User: What surface does this minibinder cover on EACC1, the effector-associated constant component from Streptomyces?

Target: MDVKLFIEKESGEDSRDVIELADDLKAELGHSCEGEIDLLFEEAQPGTAPGKGPMAMAGALLVRLGESEGPVGLLRSLFSWLARTDRAVEISVNGVEMKLTRSTPEQQERIVQAVLERIAAGS

Starting binder: SKILRAYKEKEAEAEEVADHMKVAEDRINELEAKEELSEEEKKELEEAKAEFIYFFYEFADIHSIKNKLRDILKKMEKGEGGGENN

Backbone model:
């Protein structure tokens, strides 16, 4: 299962700033996720992220979840990172995108359920 | 150490490529902020996008090597700091 994450660039930042932030997010996710986590720009070719400009690839991560690995660990780490950084990340699962920011436990639970339903629909 | 020197060399290479990438990015942002572009400006925009993509991939390669060297250095520092193998 492929999960794409796109870190939203803030005003005054350039692509290098976002690449470094993506590296920080990769490290955070690596603590909880057994799947491969790659900076999308290192393996991407032009057009790999449809509907996004080339500069959006700078903040992109590709998480390849194993066959038996659920998304809960990924999402838990992502929520922690969002709370720490107060950033925005777009998550894409089975072509469905949602924007995630710092969130309450209630919002987090709704997001987890939405992602699980999306994964189940795509299997 | 040789690993530290290699890391610093890659860091300097990454900085140089990042500067080129930023120049292209700034030009893209300038041109895309305009409501209308001349034909020359449309050509400049496409050239800047191509330049950005070229340096983005170059930076990605260097950054990957730099990160591997950093991880090696972290392992060396932990080994030196701990001083023990069980």
């Amino acid at each position: 299962m492929d999960v794409k994450l796109f870190i939203e660039k803030e005003s005054g930042e350039d692509s290098r700033d976002v690449i470094e932030l993506a590296d920080d997010l990769k490290a955070e996710l690596g603590h909880s996720c057994e799947g491969e986590i790659d900076l999308l720009f290192e393996e991407a070719q032009p057009g790999t992220a449809p509907g996004k400009g080339p500069m959006a690839m700078a903040g992109a991560l590709l998480v390849r979840l194993g066959e038996s690995e659920g998304p809960v660990g990924l999402l838990r780490s992502l929520f922690s990172w969002l709370a720490r950084t107060d950033r925005a990340v777009e998550i894409s699962v089975n072509g469905v995108e949602m924007k995630l920011t710092r969130s309450t436990p209630e919002q987090q639970e709704r997001i987890v359920q939405a992602v699980l339903e999306r994964i189940a629909a795509g299997s | 150490s040789k690993i530290l020197r290699a890391y610093k060399e890659k860091e300097a290479e990454a900085e140089e490529v990042a500067d080129h990438m930023k120049v292209a990015e700034d030009r893209i942002n300038e041109l895309e902020a305009k409501e209308e572009l001349s034909e020359e400006e449309k050509k400049e925009l496409e050239e800047a996008k191509a330049e950005f993509i070229y340096f983005f991939y170059e930076f990605a390669d260097i950054h990957s090597i730099k990160n591997k060297l950093r991880d090696i250095l972290k392992k060396m520092e932990k080994g030196e700091g701990g001083g023990e193998n069980n």

Advisor: Two binder helices cover a target helix carrying Ser15, Arg16, Ile19 and Asp23, plus loop residues including Lys9, Phe41 and Met55. All structures and outcomes here are computed, with binding predicted from a modelled interface rather than measured.

User: The first step puts leucine in place of the binder's Met21, which grazes the target's Ser15, Arg16 and Ile19 from helix 1. What happens?

Advisor: The modelled interface improves greatly, making this the incumbent, the design that further changes build on. Leu21 packs against Arg16 and the binder shifts: its Ile28 reaches the target's Met55, Lys49 pairs with Glu43, and Phe52 meets Phe41, while contacts with Pro54 and Asp14 lapse. The shorter, branched side chain may seat the helices better.

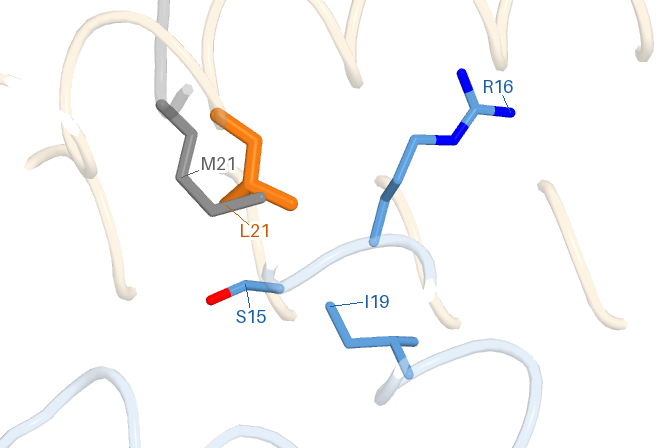
Leucine in place of Met21 beside target Ser15, Arg16 and Ile19, with the old side chain gray, the new orange and target residues blue. These views use one predicted model apiece and draw its polar contacts as dashes; some don't hold up in repeat predictions, and the text doesn't count them.

User: What about glutamine in place of Asn29, valine in place of Phe56 and isoleucine in place of Phe59? Asn29 brushes the target's Met55. On helix 2, Phe56 contacts Ile19, Leu40, Phe41 and Ala58, and Phe59 contacts Arg16, Ile19 and Glu20.

Advisor: Predicted binding is sharply reduced, and no reliable arrangement emerges. Losing two rings probably leaves hydrophobic surface uncovered, though no change is tested alone.

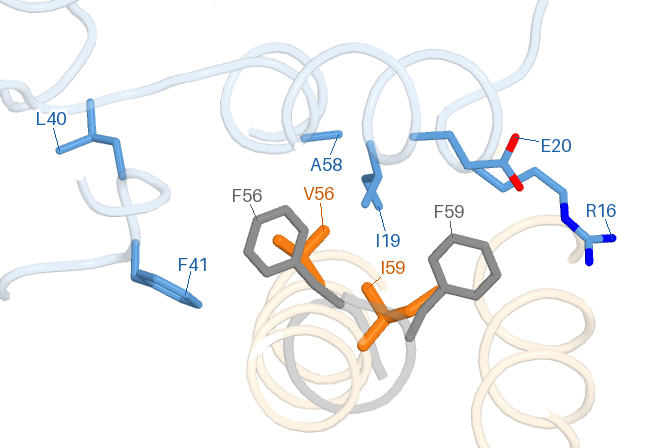
Valine in place of Phe56 and isoleucine in place of Phe59, near target Arg16, Ile19 and Phe41.

User: And valine in place of Leu21, tryptophan in place of Tyr57 and leucine in place of Phe59? Leu21 and Phe59 both touch the target's Arg16; Tyr57 packs against Phe41 and hydrogen-bonds to its backbone.

Advisor: This is inferior by the score. The binder docks differently, with Val21 on the target's Pro54, Leu59 on Phe41 and Met57, and Trp57 on another patch around Phe6 and Ile91. Those contacts apparently cannot replace the old ones.

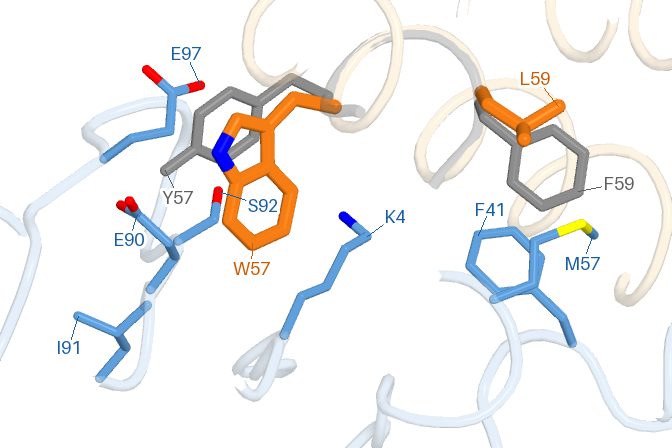
Tryptophan in place of Tyr57 and leucine in place of Phe59, near target Phe41 and Ile91, with the old binder overlaid on the new pose.

User: Next come tyrosine in place of His63, which lies against the target's Glu20 and Asp23, and proline in place of Gly82, a loop residue without lasting target contact.

Advisor: The modelled interface improves, and both changes join the incumbent. Tyr63 keeps the same partners, and Pro82 has none. The larger ring may cover the target helix better, but the credit cannot be divided.

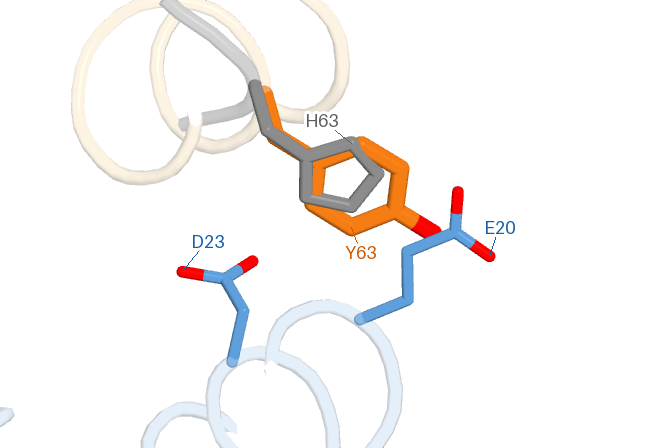
Tyrosine in place of His63, beside target Glu20 and Asp23.

User: How about asparagine in place of Glu32, leucine in place of Lys49 and lysine in place of Tyr57? Glu32 sits near the target's like-charged Glu43, Lys49 forms a salt bridge with it, and Tyr57 holds Phe41.

Advisor: Predicted binding is much reduced. None of the new residues keeps a steady contact, and the binder's Phe56 loses Leu40. Any relief from repulsion seems outweighed by the lost bridge and ring contacts.

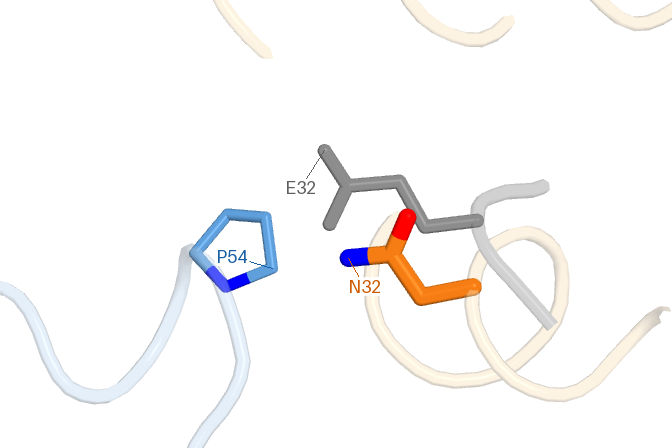
Asparagine in place of Glu32, near target Pro54.

User: Take leucine in place of Glu15, aspartate in place of Glu32 and isoleucine in place of Phe56. Glu15 pairs with the target's Arg16, Glu32 neighbours Glu43, and Phe56 touches Ile19, Leu39, Leu40, Phe41 and Ala58.

Advisor: The modelled interface deteriorates severely, leaving the binder's placement uncertain. Removing both a charge pair and a central ring is the likely cost.

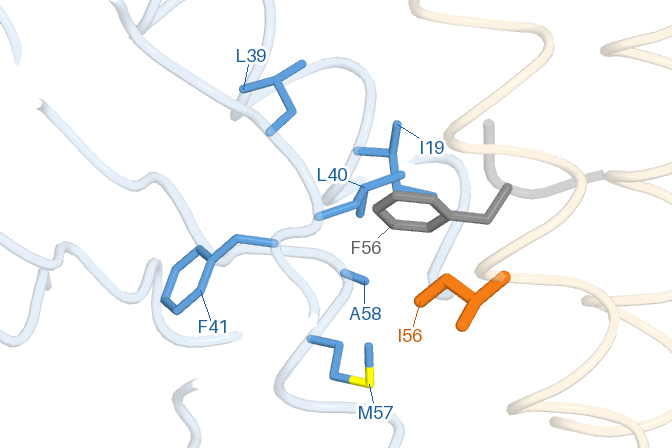
Isoleucine in place of Phe56, among target Ile19, Leu39, Leu40 and Phe41.

User: What of leucine in place of Phe56, in that hydrophobic patch, with arginine in place of Tyr63, beside the target's Glu20 and Asp23?

Advisor: By the score it is far inferior. Arg63 forms salt bridges with Asp23 and Glu42, but Leu56 reaches only the target's Phe41, Met57 and Ala58. The binder shifts, and its Leu21 leaves Arg16. New charge pairs evidently need not compensate for lost packing.

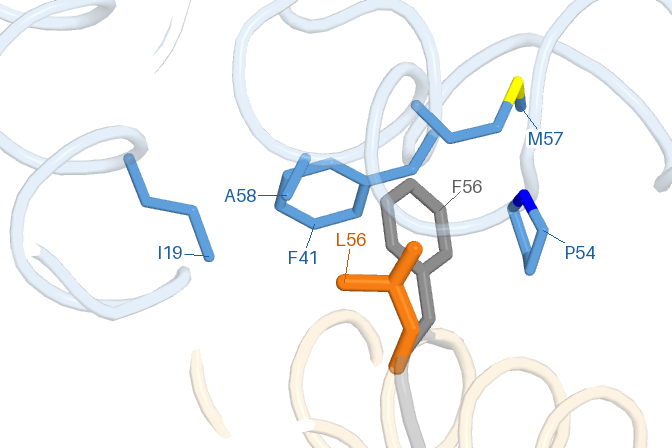
Leucine in place of Phe56, near target Ile19, Phe41 and Ala58, with the old binder overlaid on the new pose.

User: Consider valine in place of Ile28, tryptophan in place of Phe52 and leucine in place of Phe59. Ile28 rests on the target's Met55, Phe52 on Ser15, Phe41 and Met55, and Phe59 on Arg16, Ile19 and Glu20.

Advisor: Predicted binding is reduced. Val28 only skims the target, Trp52 trades Ser15 for Ala58, and Leu59 retains just Arg16. The binder's Glu25 and Tyr57 lose their hydrogen bonds to the target backbone, suggesting a looser fit despite new salt bridges to Glu20 and Asp24.

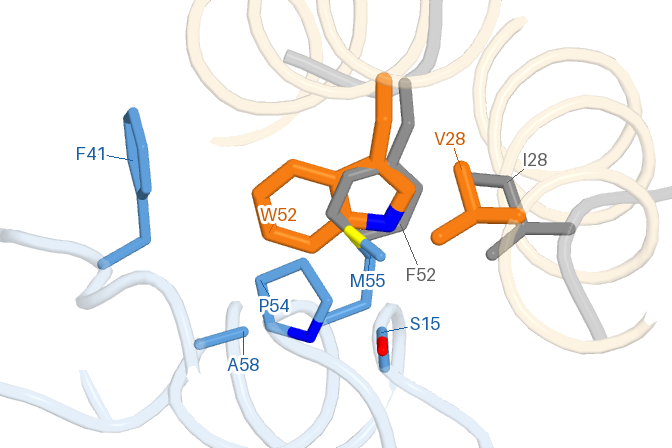
Valine in place of Ile28 and tryptophan in place of Phe52, near target Phe41 and Met55.

User: And leucine in place of Ala14, a helix 1 residue with no lasting target contact?

Advisor: The modelled interface deteriorates greatly. Leu14 has no partner either, yet the binder moves, and its Leu21, Ile28 and Phe52 lose Arg16, Met55 and Phe41 respectively. Extra bulk may disturb the binder's own packing; the contacts do not reveal the cause.

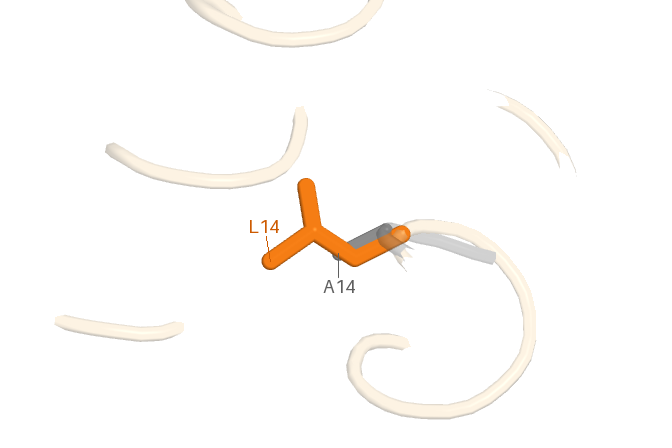
Leucine in place of Ala14, with the old binder overlaid on the new pose and no target residue close enough to draw.

User: How do lysine in place of Ile53, tryptophan in place of Phe56 and histidine in place of Tyr57 fare? All three old residues touch the target's Phe41.

Advisor: They are far inferior by the score, with no dependable binding position. Added polarity and a bulkier ring may disrupt the hydrophobic cluster around Phe41.

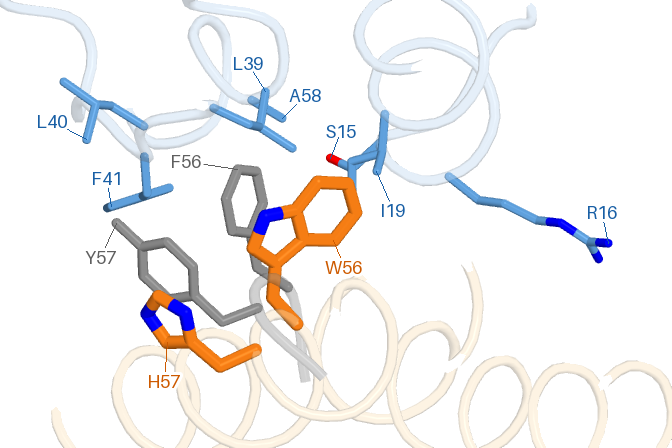
Tryptophan in place of Phe56 and histidine in place of Tyr57, overlaid on the earlier pose near target Ile19 and Phe41.

User: Now aspartate in place of Glu25 and lysine in place of Ala60. Glu25 pairs with the target's Lys9, touches Asp14 and hydrogen-bonds to Ser15, including its backbone. Ala60 grazes Ile19 and Leu39.

Advisor: Predicted binding is heavily reduced, and the docking is unresolved. Aspartate may be too short for that polar network, or lysine may crowd the hydrophobic patch.

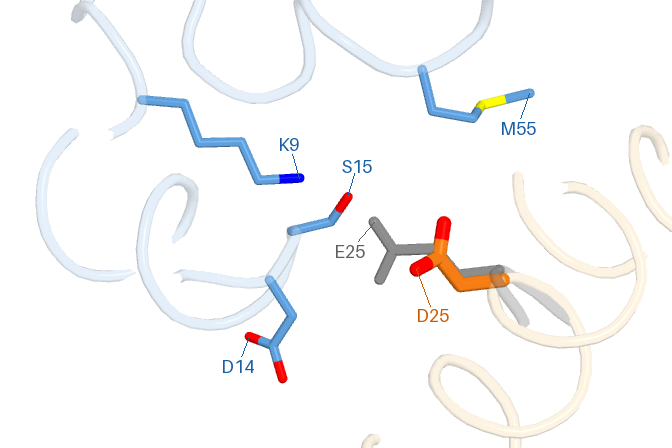
Aspartate in place of Glu25, overlaid on the earlier pose near target Lys9 and Ser15.

User: What about methionine in place of Phe52, against the target's Ser15, Phe41 and Met55?

Advisor: Predicted binding is essentially unchanged, so the incumbent stays. Met52 contacts the target's Phe41 and Met57, while the binder's Leu21 picks up Ser15. A flexible hydrophobic chain seems sufficient here.

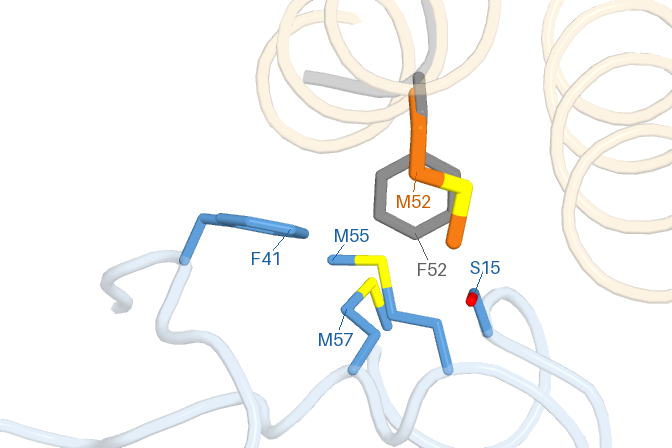
Methionine in place of Phe52, near target Phe41, Met55 and Met57.

User: And asparagine in place of Glu25, the partner of the target's Lys9 and Ser15?

Advisor: The modelled interface deteriorates drastically, with no credible placement. This lone change shows that the position matters, probably through glutamate's reach, its charge or both.

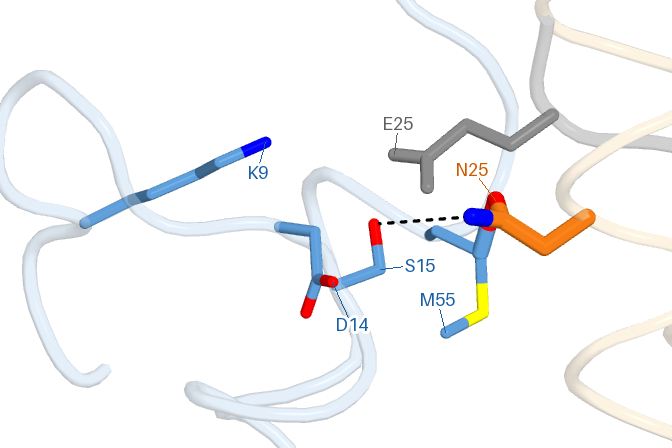
Asparagine in place of Glu25, near target Lys9 and Ser15.

User: Suppose we have glycine in place of Ala18, lysine in place of Glu25 and tryptophan in place of Phe56. The old residues touch the target's Arg16, Lys9 and Phe41 respectively.

Advisor: The result is far inferior by the score and has no settled pose. Lysine could repel Lys9, glycine loosen the helix, and tryptophan overfill the patch.

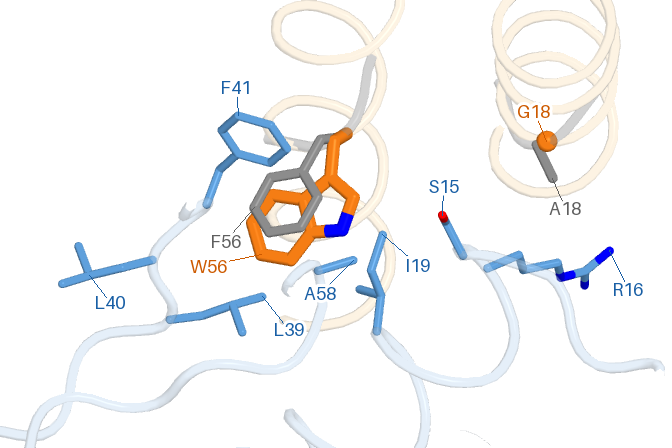
Glycine in place of Ala18 and tryptophan in place of Phe56, overlaid on the earlier pose near target Arg16 and Phe41.

User: What of tryptophan in place of Ala18, glutamate in place of Ile53 and aspartate in place of Phe59? Ala18 and Phe59 contact the target's Arg16, and Ile53 contacts Phe41.

Advisor: Predicted binding is greatly reduced, without a trustworthy arrangement. Acids probably suit Phe41 and Ile19 poorly, and tryptophan may crowd Arg16.

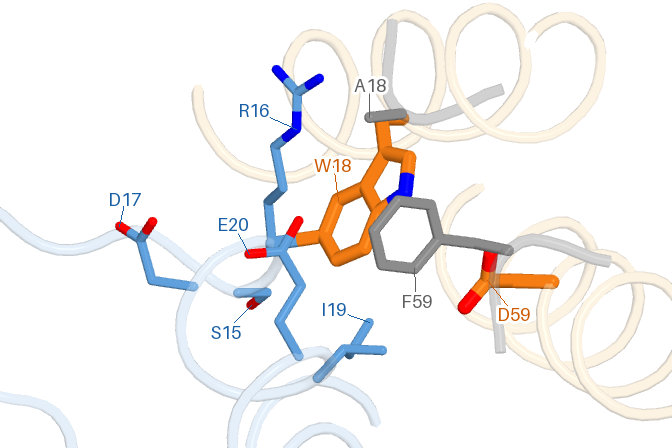
Tryptophan in place of Ala18 and aspartate in place of Phe59, near target Arg16, Ile19 and Glu20.

User: How about tryptophan in place of Glu32, leucine in place of Tyr57 and tyrosine in place of Phe59? The old residues adjoin the target's Glu43, Phe41 and Arg16 respectively.

Advisor: The modelled interface deteriorates. Trp32 covers Pro54 and Met55, and Tyr59 hydrogen-bonds to Arg16 and Glu20, but Leu57 scarcely reaches Phe41. The binder's Phe52 also loses Met55, and Phe56 loses Leu40. Weaker central packing may outweigh the gains.

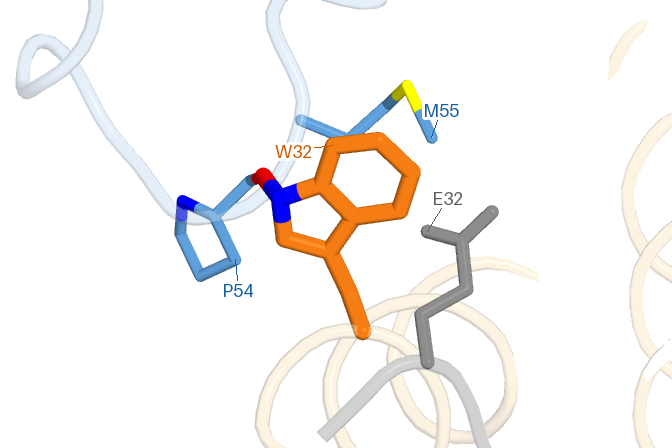
Tryptophan in place of Glu32, beside target Pro54 and Met55.

User: And aspartate in place of Glu15, arginine in place of Asn67 and aspartate in place of Asn85? Glu15 pairs with the target's Arg16, Asn67 hydrogen-bonds to Asp23, and Asn85, in a loop, has no steady partner.

Advisor: This is superior by the score and becomes the incumbent. Asp15 keeps the salt bridge, Arg67 forms one with Asp23, and Asp85 stays free. The binder's Tyr63 gains a hydrogen bond to Asp24, although its Lys66 nears the like-charged Arg16. The new charge pair plausibly helps, but is not tested alone.

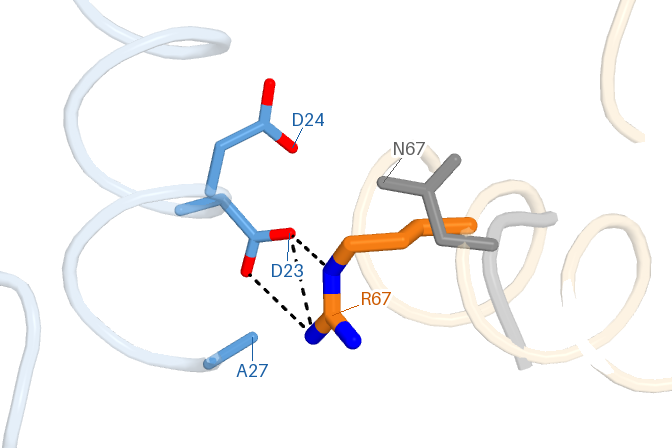
Arginine in place of Asn67, near target Asp23, Asp24 and Ala27.

User: Which design is best overall, and what does this target want?

Advisor: The incumbent, carrying Asp15, Leu21, Tyr63, Arg67, Pro82 and Asp85, is far superior to the start by the score, with a confidently predicted interface.

Final binder: SKILRAYKEKEAEADEVADHLKVAEDRINELEAKEELSEEEKKELEEAKAEFIYFFYEFADIYSIKRKLRDILKKMEKGEGPGEDN

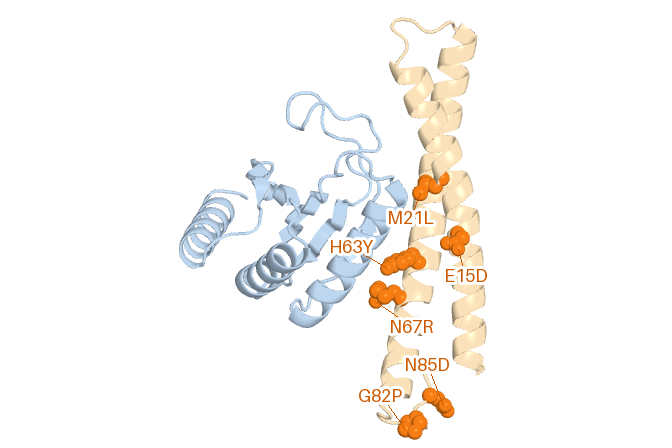
The final complex, with the target pale blue, the binder pale orange and side chains differing from the start as orange spheres.

The predictions favor a hydrophobic centre: binder Phe56 across the target's Ile19, Leu39, Leu40 and Phe41, Ile53 and Tyr57 against Phe41, and Phe59 along the target helix. Every variant replacing these scores lower, though always with other changes present. Single changes support leucine at binder position 21, glutamate at 25 for the target's Lys9 and Ser15, and either phenylalanine or methionine at 52.

Around that centre, the predictions favor an acid at binder position 15 facing the target's Arg16, lysine at 49 facing Glu43, and tyrosine at 63 with arginine at 67 by Asp23 and Asp24. They argue against bulk at binder position 14, shortening or reversing the charge of Glu25, putting charges into the hydrophobic patch, and trading central packing for extra polar contacts.